The target was a bacterial HIT domain-containing protein from Pseudomonadota. Its site comprised two helical stretches and neighbouring loops, and the binder was a nanobody. Every structure and every effect on binding described here was computed, not measured.

Target sequence: MQVDCPLCQIDRAKLVWQDERCSVIRVDDAAHPGFCRVVWRDHVAEMTDLAAADRRHLMDVVFATEAALRQLMQPAKINLASFGNMVPHLHWHVIPRFADDRHFPESVWGPAQREGVAHPGPDTAVLARAVQAALDAR

Starting nanobody: QVQLVESGGGLVQVGGSLRLSCVVSGSDISTSLLGWYRQAPGKRREMVADIFSNGSTYYAGSVKGRFTISRDNAKKTSYLQMNNVKPEDTGVYYCRLFSSSGYWGQGTQVTVSS

Predicted starting complex, target first:
Amino acid sequence: MQVDCPLCQIDRAKLVWQDERCSVIRVDDAAHPGFCRVVWRDHVAEMTDLAAADRRHLMDVVFATEAALRQLMQPAKINLASFGNMVPHLHWHVIPRFADDRHFPESVWGPAQREGVAHPGPDTAVLARAVQAALDAR
Amino acid sequence: QVQLVESGGGLVQVGGSLRLSCVVSGSDISTSLLGWYRQAPGKRREMVADIFSNGSTYYAGSVKGRFTISRDNAKKTSYLQMNNVKPEDTGVYYCRLFSSSGYWGQGTQVTVSS
């Protein structure tokens, strides 16, 4: 655990789903509701620092989060990204995108294209159930 | 425009059965989560059952083993089979189509009499 790492200690108020190895958390972004992160439990910097089975498991949770958001929001696209330049604790962004959102077709970190429509996301309870259902169906 | 229309509600005796239907128009449902909720007088609307696009289901504890949710994507219809009904099952039943816009039906009344 790194003392100043915001992902070493998950904010329970943002927690959607968790197992022994990783967590799904909500991201508070008013322009992009439904924005989630899948966070590896331990402070590990890169995907290739994980054993193969752990890499597969992390990606299974990423894909389950994508599948959940697709069913709950019908976005135009899901964006998947793992950066870590600011927080080098392994995590994946899972971002529902709509043609009329603030940034489309740019990334959410790029220039705003319009004021945008913030499409409401699901509450935590139903998102948690959808993530688990997608994992069970694999 | 998306519309959800519930039907099949009515009066049913304790221990009896009732089947609710929800027909969706104006949208495809095949990739969406569908739900049934209910509201008793003076209480908040509560989840009863979910059915996911892959056919997986989830039930509130109070109805598990007694109610069955199903879907027919070709008919754009969700069903709630209510068996062994209890007085506490009385309420208005709503179907829900999950999306960012979020869509609800107008509700159908179920009244369980002793």
């Amino acid at each position: 655990m790194q003392v100043d790492c915001p992902l070493c200690q998950i904010d329970r108020a943002k927690l959607v789903w968790q197992d022994e190895r990783c967590s799904v958390i909500r991201v508070d972004d008013a322009a992009h509701p439904g924005f989630c992160r899948v966070v590896w439990r331990d402070h590990v910097a890169e995907m290739t620092d994980l054993a193969a089975a752990d890499r597969r498991h992390l990606m299974d949770v990423v894909f389950a989060t994508e599948a959940a958001l697709r069913q709950l929001m019908q976005p135009a696209k899901i964006n998947l990204a793992s950066f870590g330049n600011m927080v080098p604790h392994l995590h994946w962004h899972v971002i529902p995108r709509f043609a009329d959102d603030r940034h489309f077709p740019e990334s959410v970190w790029g220039p705003a294209q319009r004021e945008g429509v913030a499409h409401p996301g699901p509450d935590t309870a139903v998102l948690a159930r959808a993530v688990q259902a997608a994992l069970d169906a694999r | 425009q998306v519309q959800l229309v519930e039907s099949g509600g009515g009066l049913v005796q304790v221990g009896g059965s009732l089947r609710l239907s929800c027909v969706v128009s104006g949208s495809d449902i095949s990739t969406s989560l569908l739900g049934w909720y209910r509201q008793a007088p003076g209480k908040r609307r509560e989840m009863v059952a979910d059915i996911f696009s892959n056919g997986s289901t989830y039930y509130a504890g109070s109805v598990k083993g007694r109610f069955t949710i199903s879907r027919d994507n070709a008919k754009k219809t969700s069903y709630l089979q209510m068996n062994n009904v209890k007085p506490e099952d009385t309420g208005v039943y709503y179907c829900r189509l999950f999306s960012s816009s979020g869509y609800w039906g107008q509700g159908t009344q179920v009244t369980v009499s002793s």

Residues are numbered sequentially along each chain, not by an antibody scheme. At the start, the binder's CDR1 met target Q71, L72 and Q74, its CDR2 spanned Q71 and the helix bearing R129 and A133, and its CDR3 reached from L72 and V126 to the loop at H119 and P120.

The first variant was S56->V, at a CDR2 serine with no lasting target contact. It ranked level with the starting design, which was retained. The valine rested against target A133, but a backbone hydrogen bond from binder S99 to target L72 disappeared, so gains and losses may have cancelled.

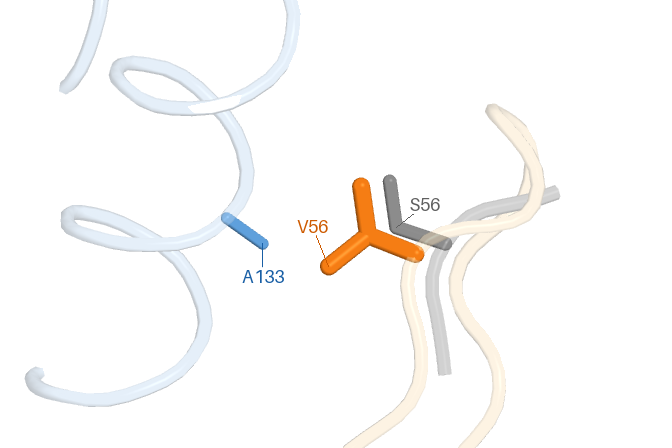
S56->V beside target A133, with the old side chain gray, the new one orange and the target blue. The close-ups each come from a single predicted structure, whose polar contacts are dashed; the text follows the consensus of the predictions, so the two can differ.

In CDR3, S100->A replaced a serine that lay against target H119 and P120 and hydrogen-bonded to the P120 backbone. The variant came out behind in the prediction. Alanine touched H119 and the target's F98 but not P120, suggesting that the hydroxyl had helped anchor the loop.

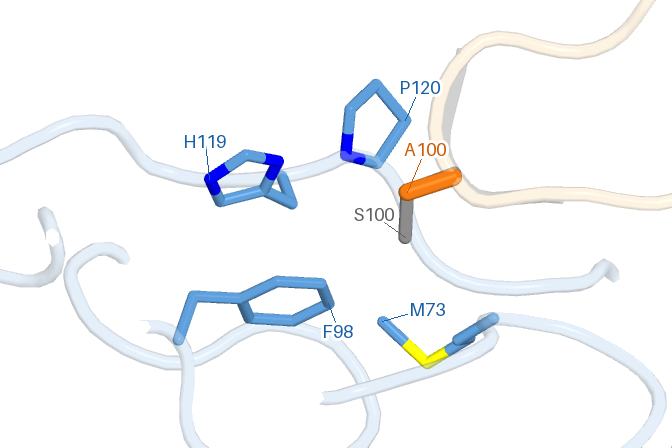
S100->A with target M73, F98, H119 and P120.

S53->N changed a CDR2 serine that touched target Q71 and hydrogen-bonded to it through both backbone and side chain. The ranking hardly moved, and serine stayed. Asparagine kept the packing and the backbone bond, so the side-chain bond appeared dispensable.

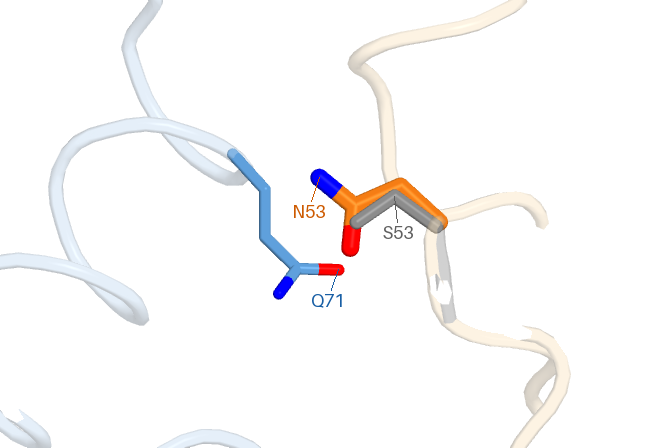
S53->N beside target Q71.

S53->V put a nonpolar side chain in place of the same partner of Q71. This variant was far less likely to bind, by the model. No reliable pose emerged to explain why, although valine may have been a poor neighbour for the glutamine's polar amide.

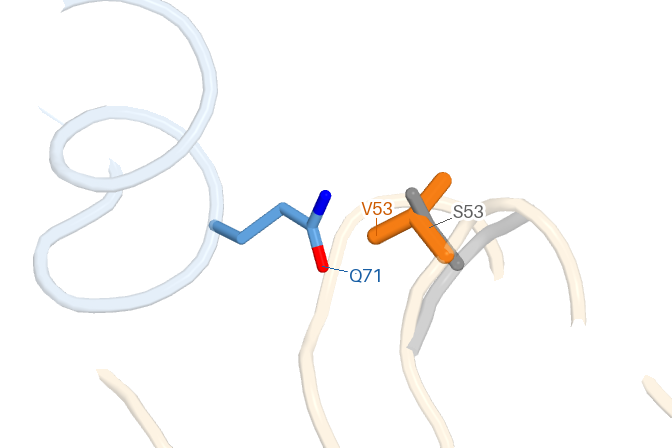
S53->V laid onto the earlier design's pose, with target Q71.

In CDR1, L33->A shortened a leucine that leaned on target L72 and shared a backbone hydrogen bond with Q71. It ranked far higher and became the best design so far. Alanine kept the hydrogen bond and gave up the L72 contact. The contacts alone did not explain the gain; perhaps leucine had crowded a spot where the two backbones needed to approach closely.

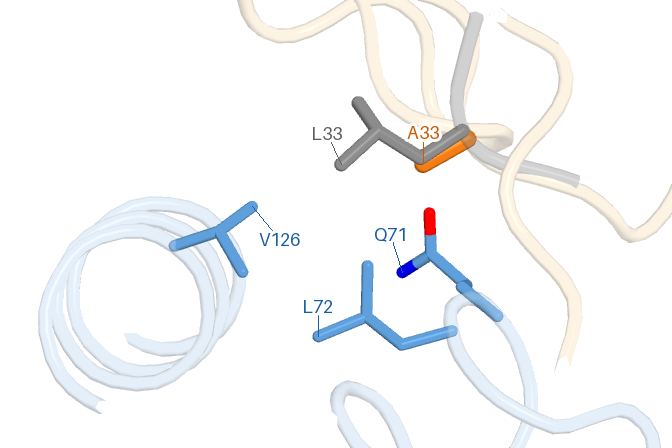
L33->A with target Q71, L72 and V126.

With A33 carried forward, S53->G/S99->G removed two side chains: one bonded to target Q71, the other on a CDR3 residue whose backbone paired with that of target L72. The modelled interaction got much weaker. Both backbone bonds survived, but position 53 lost its other Q71 contacts, and binder S100 traded target P120 for target F98. Glycine may have loosened the loops, though neither change could be blamed alone.

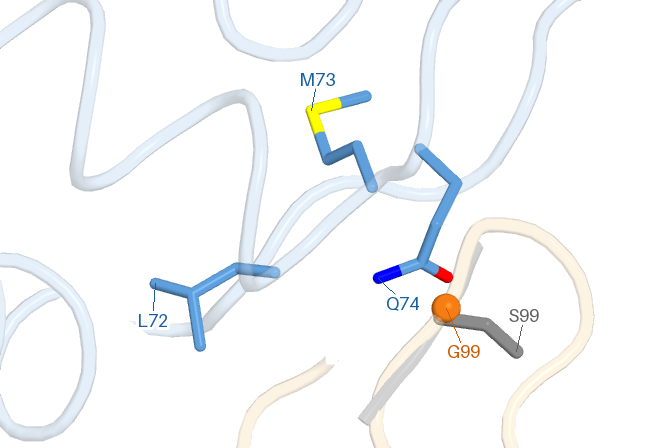
S99->G with target L72, M73 and Q74.

Y58->S took away a CDR2 ring that lay against target R129. The variant scored below the best design so far. Serine only grazed the arginine, and binder S100 lost its hydrogen bond to target P120. A broad ring probably offered the long arginine side chain a surface that serine could not.

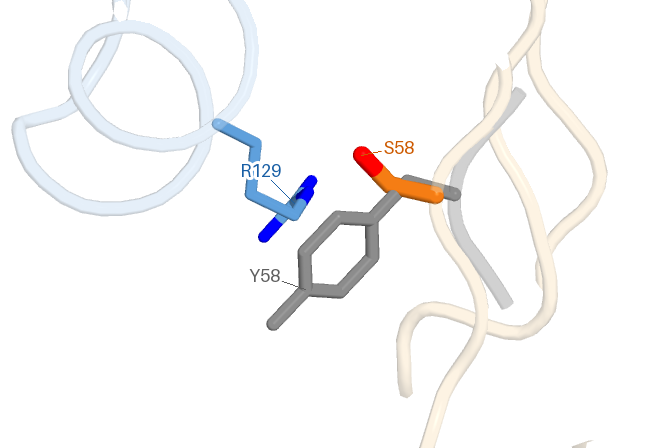
Y58->S beside target R129.

S53->H exchanged the serine bonded to target Q71 for an imidazole-bearing residue. It ranked lower. Only the backbone bond to Q71 remained, and the bond from binder S100 to target P120 was again absent. The ring may have been too bulky to settle against the glutamine.

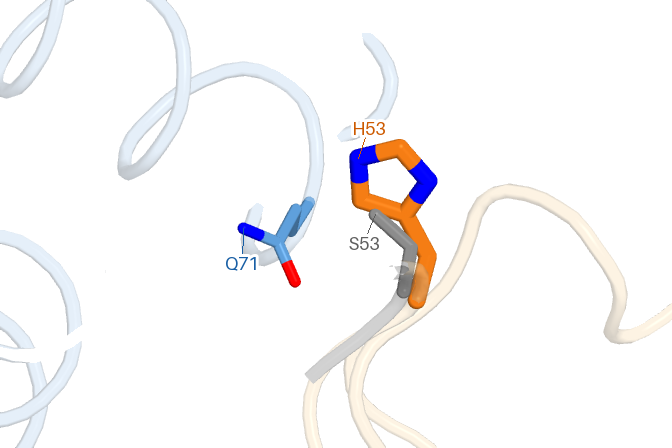
S53->H beside target Q71.

S56->W/S99->Y enlarged two binder serines: S56, which by now touched target A133, and S99, the backbone partner of target L72. The pair came out far behind in the prediction. The model could not place the nanobody with confidence, so crowding at either position was only a plausible guess.

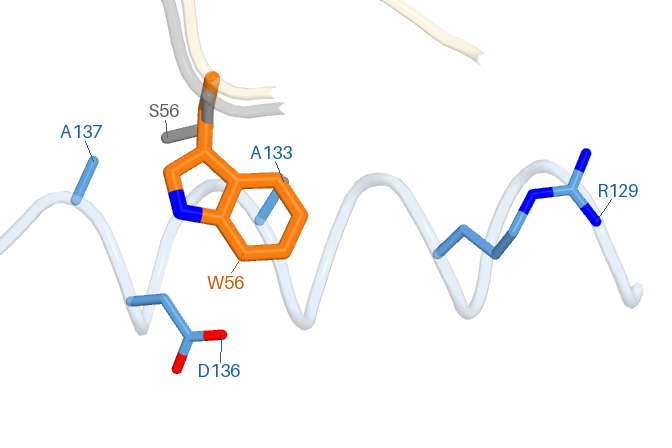
S56->W with target R129, A133, D136 and A137.

D50->K reversed the charge of a CDR2 aspartate that formed a salt bridge with target R129. By the model, binding became much less likely. There was no dependable pose to inspect, but lysine would be expected to repel the arginine that aspartate had attracted.

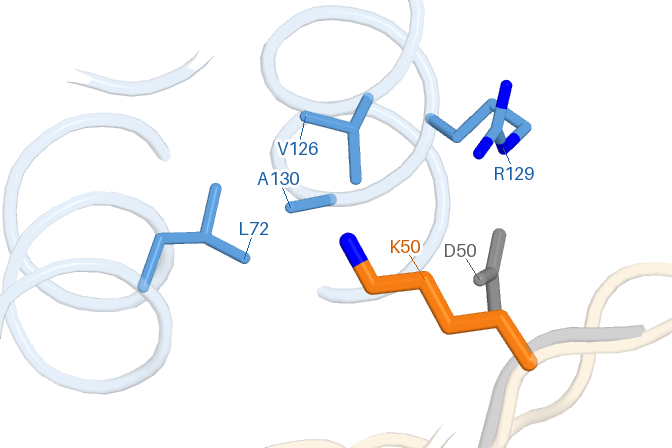
D50->K laid onto the earlier design's pose, with target L72, V126, R129 and A130.

S56->V/Y58->F altered the serine against target A133 and the tyrosine against target R129. The modelled interaction got stronger, and both changes were carried forward. Valine kept the A133 contact, while phenylalanine covered R129, Q132 and A133, plausibly forming a better nonpolar patch on the helix. S56->V alone had been neutral, but that was before L33->A, so the credit could not be divided with certainty.

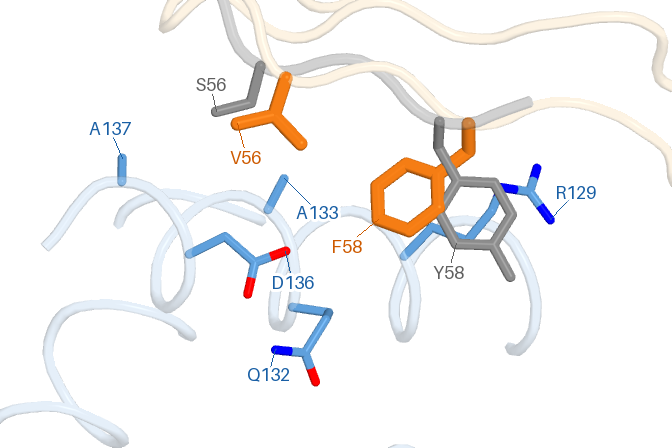
S56->V/Y58->F with target R129, Q132, A133, D136 and A137.

D50->V made the salt-bridge partner of target R129 uncharged. It scored far below the best design so far. Valine touched target V126 instead and the pose shifted, with binder A33 losing its backbone bond to target Q71, and binder F52 and N54 losing hold of target A133. Together with the lysine variant, this suggested that the salt bridge helped position the whole nanobody.

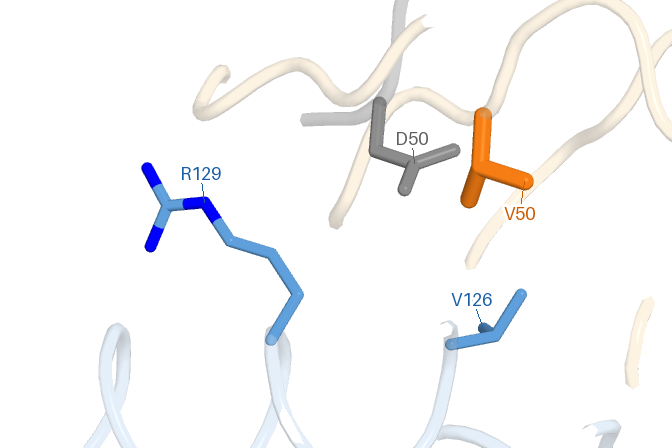
D50->V with target V126 and R129.

F52->I/F58->I replaced two CDR2 rings, the first lying across target Q71, R129, A130 and A133, the second across R129, Q132 and A133. The variant ranked far lower. No trustworthy complex was predicted. Branched side chains probably could not reproduce the flat aromatic cover, although the share of each change was unknown.

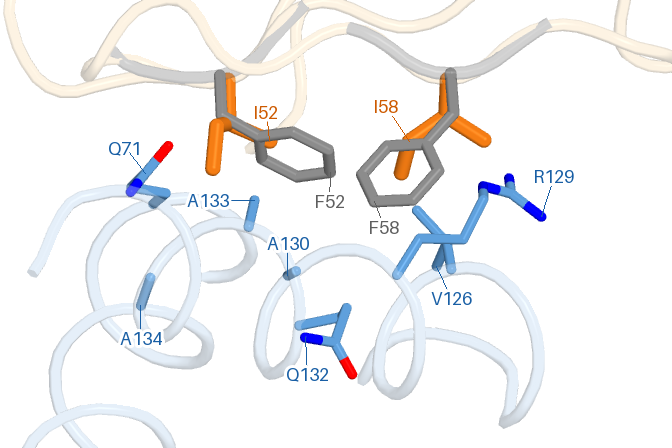
F52->I/F58->I laid onto the earlier design's pose, with target residues including Q71, R129, Q132 and A133.

S53->Y/F98->W changed the serine hydrogen-bonded to target Q71 and the binder's CDR3 phenylalanine, which sat on target L72 and V126. The prediction put this pair behind. Tyrosine touched Q71 and kept only the backbone bond, while tryptophan retained both nonpolar partners. New hydrogen bonds even joined binder T31 to target Q74 and binder S100 to target M73. The contacts gave no clear explanation, though added bulk at either position may have been costly.

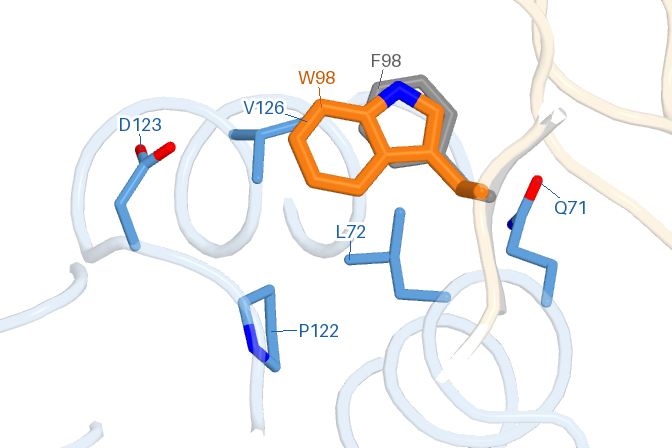
F98->W in the binder, with target Q71, L72, P122, D123 and V126.

S53->T added a methyl group to the serine whose backbone and side chain bonded to target Q71. It scored above the best design so far and was kept. Threonine retained the backbone bond and packed against Q71 without the side-chain bond, and binder A33 now touched Q71 too. Since similarly shaped valine had fared so poorly, albeit in an earlier design, the position seemed to favor polarity as well as compact packing.

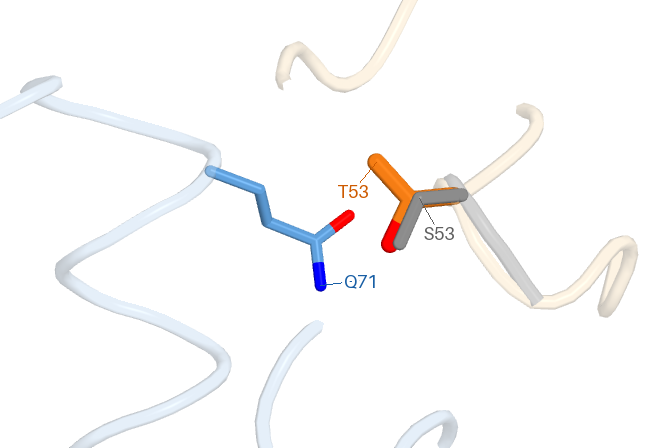
S53->T beside target Q71.

The best design overall carried L33->A/S53->T/S56->V/Y58->F. It ranked far higher than the start, with a confidently predicted interface.

Final nanobody: QVQLVESGGGLVQVGGSLRLSCVVSGSDISTSALGWYRQAPGKRREMVADIFTNGVTFYAGSVKGRFTISRDNAKKTSYLQMNNVKPEDTGVYYCRLFSSSGYWGQGTQVTVSS

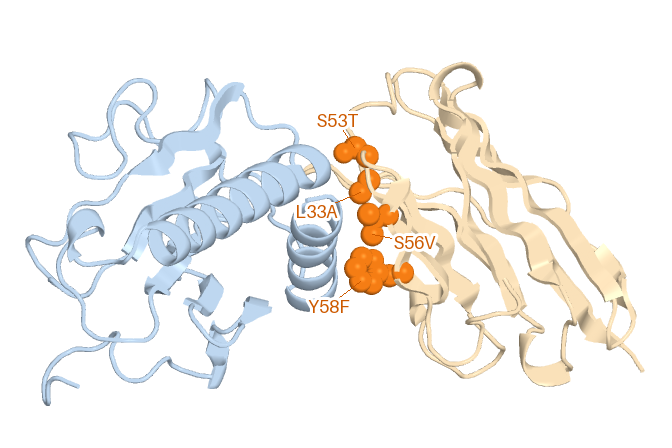
The final complex, with the target pale blue, the binder pale orange and side chains that differ from the start as orange spheres.

The predictions favored a binder built around target R129 and Q71. On the R129 helix, they called for an acidic residue at binder position 50, flanked by aromatic rings at 52 and 58, with valine at 56 accompanying phenylalanine at 58. Near Q71, they favored a small residue at binder position 33 and a compact polar one at 53, best of all threonine, both hydrogen-bonding through their backbones. In CDR3, the preferred design kept F98 on target L72 and V126, the S99 backbone paired with L72, and the S100 hydroxyl by target P120. The changes to avoid, by the model, were removing or reversing the charge at 50, stripping the CDR2 rings or the hydroxyl at 100, placing valine or a ring at 53, and introducing the paired glycines or paired large aromatics tried here.